# Nanobody edits against a Bacillales GNAT family N-acetyltransferase

The target was a GNAT family N-acetyltransferase from Bacillales.

Target sequence: MQYYKIDKITKENFGNSFGNIYGIDQFIGETEYWNRGVGTLLVSSVVSFLYEHEKADKVIMDPQVRNLRALRCYEKCGFKKVKILPKHELHEGEYRDCWLIEHTRD

Starting nanobody, numbered sequentially like the target: QVQLQESGGGLVQPGGSLRLSCAASGFTFRSYDMRWYRQAPGEEREFVAFIKSHDDYTNYADSVKGRFTISRDNGKNTLYLQMNSLKPEDTAVYFCVATHRLRSASWGQGTQVTVSS

This is the structural model for those sequences.
Amino acid sequence: MQYYKIDKITKENFGNSFGNIYGIDQFIGETEYWNRGVGTLLVSSVVSFLYEHEKADKVIMDPQVRNLRALRCYEKCGFKKVKILPKHELHEGEYRDCWLIEHTRD
Amino acid sequence: QVQLQESGGGLVQPGGSLRLSCAASGFTFRSYDMRWYRQAPGEEREFVAFIKSHDDYTNYADSVKGRFTISRDNGKNTLYLQMNSLKPEDTAVYFCVATHRLRSASWGQGTQVTVSS
């Protein structure tokens, strides 16, 4: 699982958000333990770290719309759907729609 | 690993034209949204033009609408900016910018455009 700071261009492209925003992506190959609550624990731990250590104001992700299991995991962690990003990610020669999802403190 | 190199800048008279190119390598060009930004001496970088990775969508700063045209050739991994009816206020360093998903933008080194009599 990786995190990165959201730059000005990305903030403007996806919304007029201010503050210290971080994004999270997952590494390919983290699949074995996801179905046993490990995914929820990992995501929640990274979000907490970003709030406490990196002083994030908001955390965002862009999972594919078709990845229903991951979306449910993120929603259990407190992420909320913001909007669809049409044809956002090129995957195996096909453009995939993604959700923009966000987690905010409080 | 994203590499962007601009070219085509130069000195041109008011009312003239230039075509900028940006050669891209080290990434899957067709999956990236592309932009031109510019920076005049002593000023902040400003948005010029945007072209989406797909769907023929483009967008322009008001100051260049109708004069500048952004385009891309995914077969050549190249971004273009056709600049017509150039004005002294278009004098700046022009940067090629690439974005993918939510990741930080990648910037080229820039190419100088000078519009002067």

All structures and binding outcomes here were computational predictions, and none was measured.

## The CDRs and the target's two flanks

Note on S31A+T99Q: predicted binding went up. In CDR3, T99 had only grazed target I9, whereas the longer glutamine hydrogen-bonded to target T10. In CDR1, A31 kept serine's contact with target L90. The new bond was a plausible contributor, but binder E44 and D56 also gained salt bridges, to target K8 and K87, while D55 lost its own. This design became the incumbent.

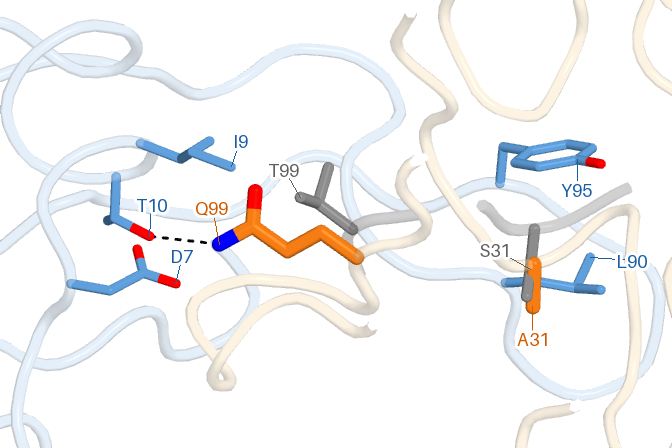
T99Q and S31A near target I9, T10 and L90, with old side chains gray, new ones orange and target residues blue. In every panel, a dashed line is a polar contact in that particular model; the discussion ignores those that don't recur across predictions.

Against the target, T28N+R30W+S53N+A105N was predicted to perform far worse than the incumbent. Binder R30 had rested against target L90, and the backbones of R30 and A105 had bonded to target Y95 and D7. The variant could not be placed reliably on the target, leaving no new contacts to explain the drop.

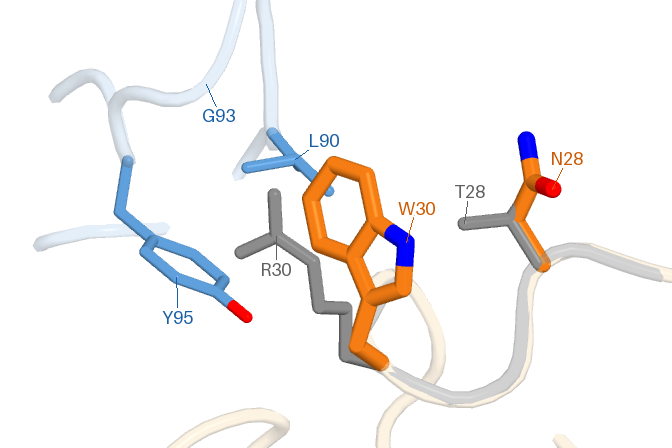
R30W and T28N laid onto the earlier design's pose, near target L90, G93 and Y95.

With S53L+S104P, the binder's engagement was expected to be enhanced. In CDR2, leucine lay against target H88, E89 and Y95, where serine had only brushed K87 and Y95. In CDR3, proline settled against target Y4. Both edits put nonpolar surface beside aromatic rings, which probably helped, and both were carried forward.

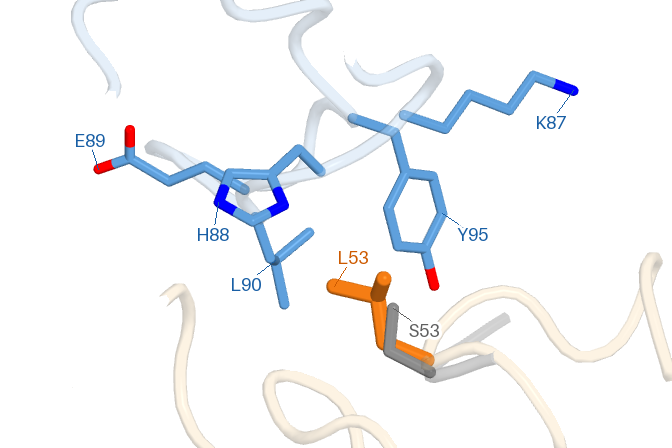
S53L among target K87, H88, E89, L90 and Y95.

## CDR3 and the neighboring loops

Note on L102I+P104H: predicted binding went down. Binder L102 had nestled among target Y4, F14, I60, D62 and H88. Isoleucine picked up target M61 but lost Y4 and H88, and histidine gave up proline's contact with Y4. Losing that ring contact at both positions may have been the cost, and the incumbent stayed.

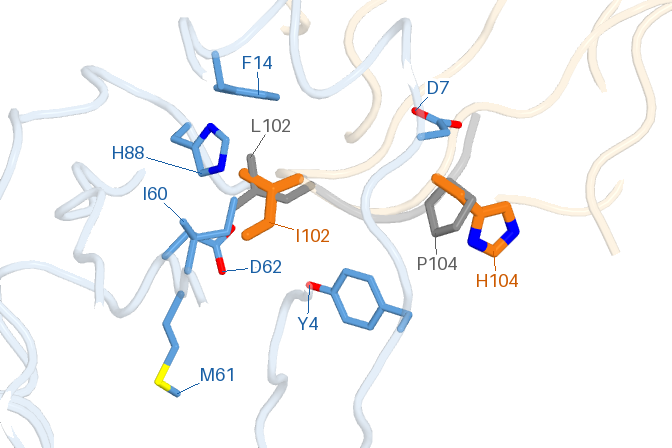
L102I and P104H near target Y4, F14, I60, D62 and H88.

The H100Y+A105G variant performed on par with the incumbent in the prediction. Binder H100 had no consistent partner, and tyrosine only skimmed target E89. Position 105 bonded to target D7 through its backbone, which glycine could do as well as alanine. Neither edit was kept.

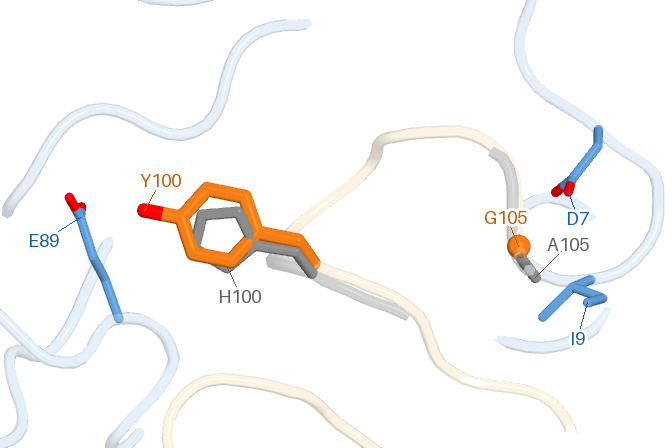
A105G and H100Y near target D7, I9 and E89.

On taking D33Y+K52N+H54A+A105G, the binder was predicted to engage the target better. In CDR1, D33 had lacked a regular partner, while tyrosine lay against target H88 and hydrogen-bonded to it. In CDR2, N52 lost lysine's faint contacts, and A54 still touched target K87 and Y95. G105 kept the backbone bond, and binder L53 gained one to target Y95. No single edit could be credited, and all four entered the incumbent.

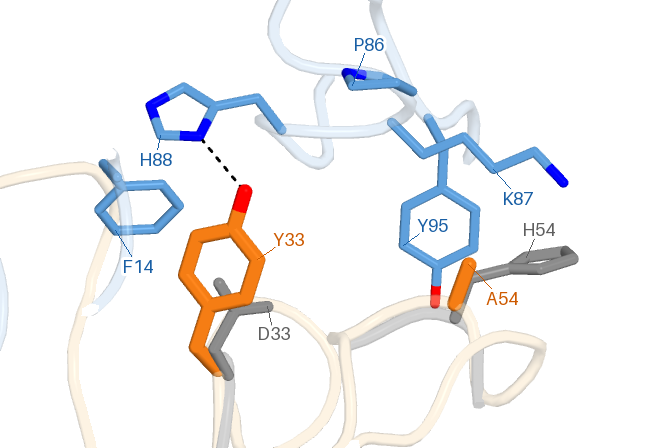
H54A and D33Y near target F14, K87, H88 and Y95.

## Around target F14 and H88

Note on Y33E+R35E+L53M+L102Q: predicted binding fell sharply. Binder E33 preserved tyrosine's contacts with target H88, E35 bonded to target N13, and M53 added target L90 but lost the backbone bond to Y95. Q102 bonded to the backbone of target I24 while leaving T10, I60 and H88. A polar amide may have suited that partly hydrophobic pocket poorly, though any of the edits could have contributed.

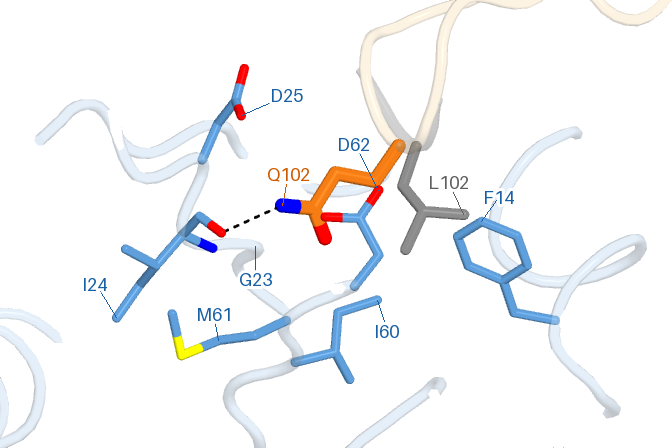
L102Q among target F14, G23, I24, I60 and D62.

Against the target, Y33D+N52S was computed to do about as well as the incumbent, which stayed. Restoring aspartate removed the contacts with target H88, and position 52 had no regular partner either way. This suggested that binder Y33 mattered less than its contacts implied, and had not by itself produced the earlier gain.

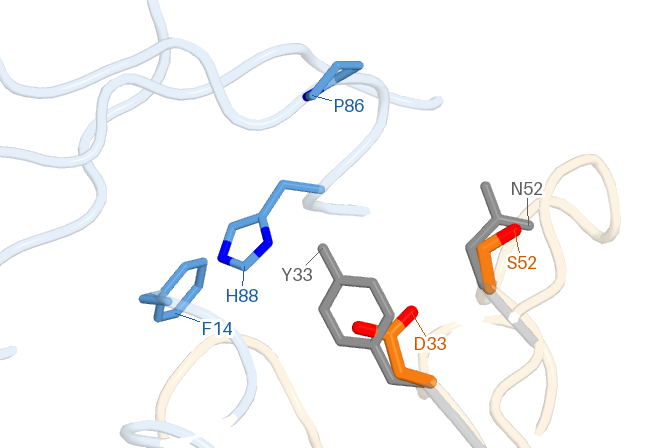
Y33D and N52S near target F14, P86 and H88.

With Y33Q+A54Y+T58I+G105T, engagement was predicted to be impaired. Binder Q33 kept only the hydrogen bond to target H88, Y54 touched target Y95 but no longer K87, and position 58 remained uninvolved. T105 added a bond to target D7 and contact with I9. Those additions may have been outweighed by the losses, which included binder L53's backbone bond to target Y95.

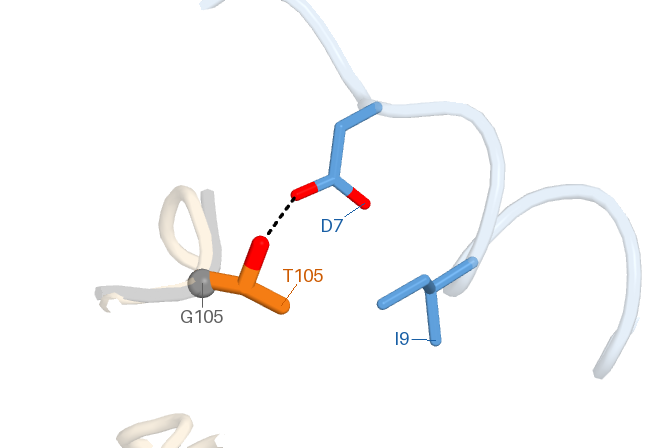
G105T beside target D7 and I9.

Note on Q99M+L102W: modelled binding dropped steeply. Methionine could not replace glutamine's hydrogen bond to target T10. Tryptophan reached beyond leucine's partners to target I6, M61 and L100, but lost H88. Meanwhile, framework residues Y37 and E44 lost their contacts with target I9, E12 and K8. The bulky ring may have shifted the whole binder, though the loss at 99 could also have mattered.

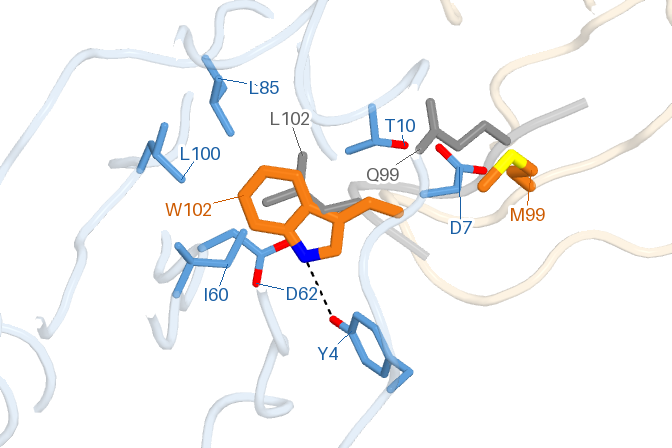
L102W and Q99M near target T10, I60, D62 and L100.

## CDR1 and the target surface around L90

The R30L+Y33W variant was predicted to perform far worse than the incumbent. Leucine retained arginine's contact with target L90, and tryptophan lay against target F14 and H88 without tyrosine's hydrogen bond. The backbone bonds from binder positions 30 and 53 to target Y95 both disappeared. That hinted at displaced loops, but did not fully explain so large a drop.

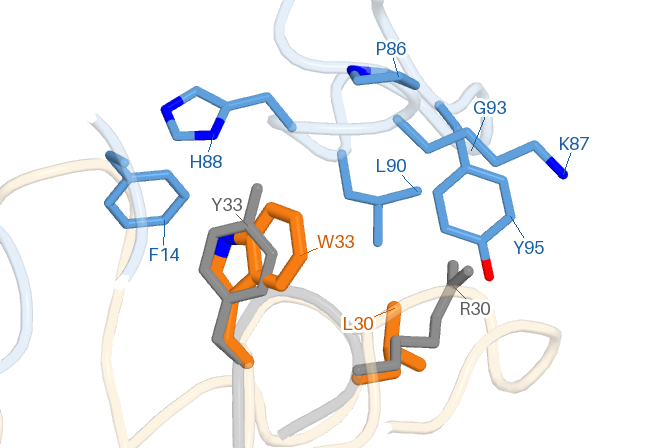
Y33W and R30L near target F14, H88, L90 and Y95.

With R30Y+L102E, the binder's engagement was expected to weaken. Y30 again touched target L90 without the backbone bond to Y95. Glutamate at 102 gained a backbone bond to target T10, but gave up F14, I60 and H88 and brought its negative charge close to target D62. Repulsion and lost hydrophobic contact were both plausible causes.

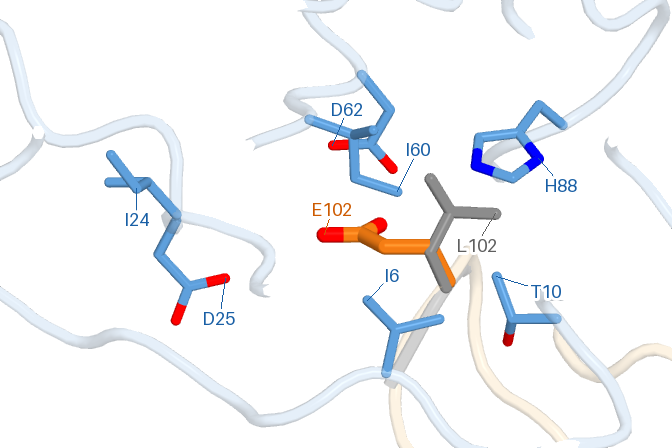
L102E near target T10, D25, I60, D62 and H88.

## CDR3 and the target's acidic residues

Note on Q99N+G105R: predicted binding declined. Asparagine, one methylene shorter than glutamine, lost both target I9 and the bond to T10, suggesting that reach mattered as well as polarity. Arginine at 105 kept the backbone bond to target D7 and added contact with I9, which was apparently not enough to compensate.

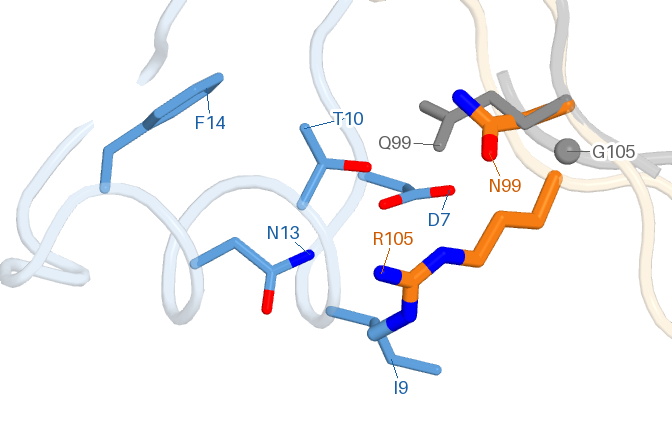
G105R and Q99N near target D7, I9 and T10.

Against the target, Y33S+R101W was modelled as worse than the incumbent. Binder R101 had formed salt bridges with target D62 and E89. Tryptophan lay against target D25 and E89 but offered no charge to pair with them. Serine lost contact with target H88, but a similar loss had been tolerated with Y33D, making the arginine the likelier explanation.

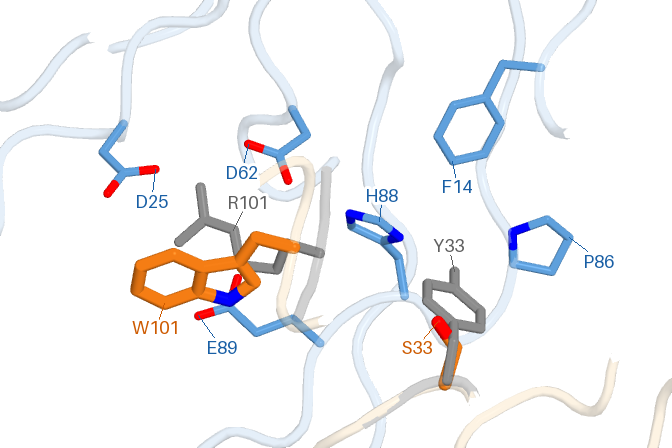
R101W and Y33S near target D25, D62, H88 and E89.

Once the binder took on Y33E+R103P, its predicted engagement was badly impaired. E33 again held on to target H88. Binder R103 had leaned against target Y4 and paired with D25, while proline only grazed Y4 and T10. Losing the salt bridge and constraining the backbone could both have hurt, but Y33E had also appeared in an earlier steep drop and could not be cleared.

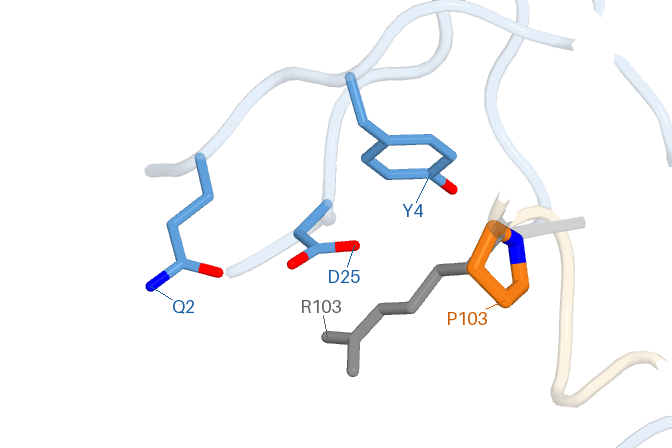
R103P near target Q2, Y4 and D25.

Note on Y33N+V97A+R101Y+P104Q: predicted binding went far down. Binder N33 lost target H88, A97 lost valine's slight contact with target I9, and Q104 left target Y4. Tyrosine at 101 touched target E89 but formed no salt bridges. Framework contacts with target K8 and E12 also vanished, so the damage was probably spread across the interface.

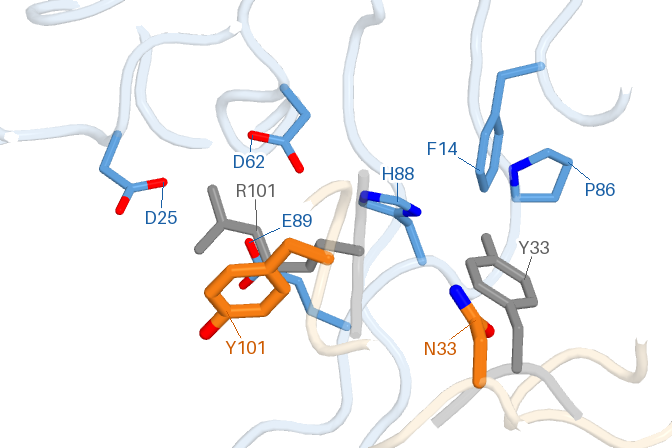
R101Y and Y33N near target F14, D62, H88 and E89.

The L53K+R101Y variant was predicted to perform worse than the incumbent. Lysine kept leucine's contacts with target H88 and Y95 and added a bond to the H88 backbone, though it lost E89. Tyrosine still touched target H88 and E89 but lost arginine's salt bridges. As with the other aromatic replacements at 101, the missing positive charge was a likely cause.

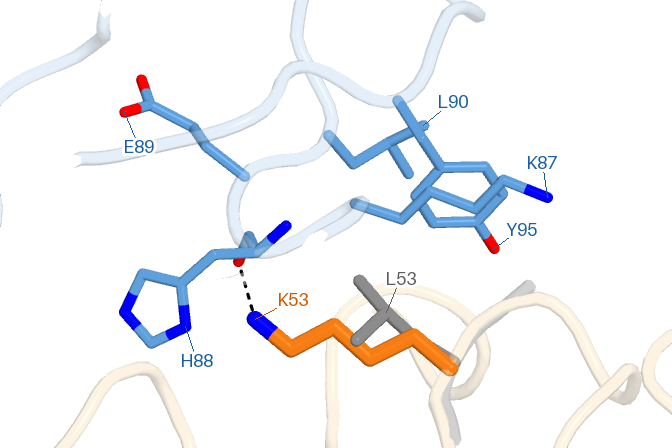
L53K near target K87, H88, E89 and Y95.

## The whole interface

The best design was the incumbent carrying S31A+D33Y+K52N+S53L+H54A+T99Q+S104P+A105G. It was predicted to bind far better than the starting nanobody, with a confidently modelled interface.

Final sequence: QVQLQESGGGLVQPGGSLRLSCAASGFTFRAYYMRWYRQAPGEEREFVAFINLADDYTNYADSVKGRFTISRDNGKNTLYLQMNSLKPEDTAVYFCVAQHRLRPGSWGQGTQVTVSS

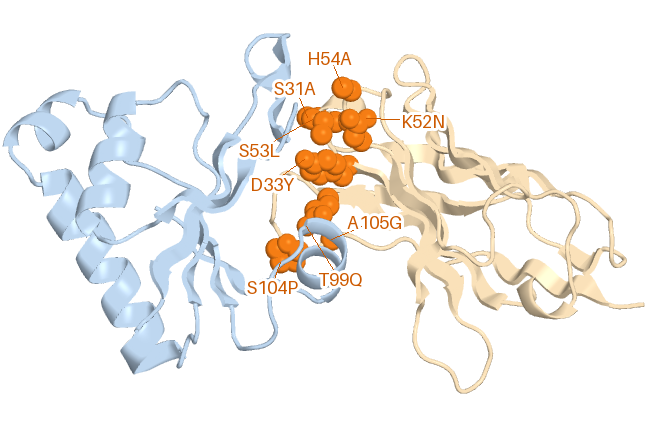
The final complex, with the target pale blue, the binder pale orange and side chains that differ from the start as orange spheres.

The predictions favored a CDR3 with a hydrophobic residue between two positive charges. Binder R101 paired with target D62 and E89, R103 paired with target D25, and L102 sat between them against target F14, I60 and H88. Nearby, they favored glutamine at 99 to reach target T10, and proline at 104 against target Y4. Position 105 bonded to target D7 through its backbone, and either glycine or alanine served.

On one flank, they favored leucine at binder position 53 against target H88, E89 and Y95, with R30 and A31 beside target L90. Tyrosine at 33 contacted target H88 but appeared dispensable. On the other flank, the best design used framework residues Y37, E44 and W107 to hold target K8, I9 and E12.

The predictions disfavored aromatics at 101, proline at 103, replacements for R30 or Q99, and polar, acidic, beta-branched or oversized residues at 102. Every design combined edits, so these preferences were inferences, best supported where several different replacements at one position all accompanied a predicted loss.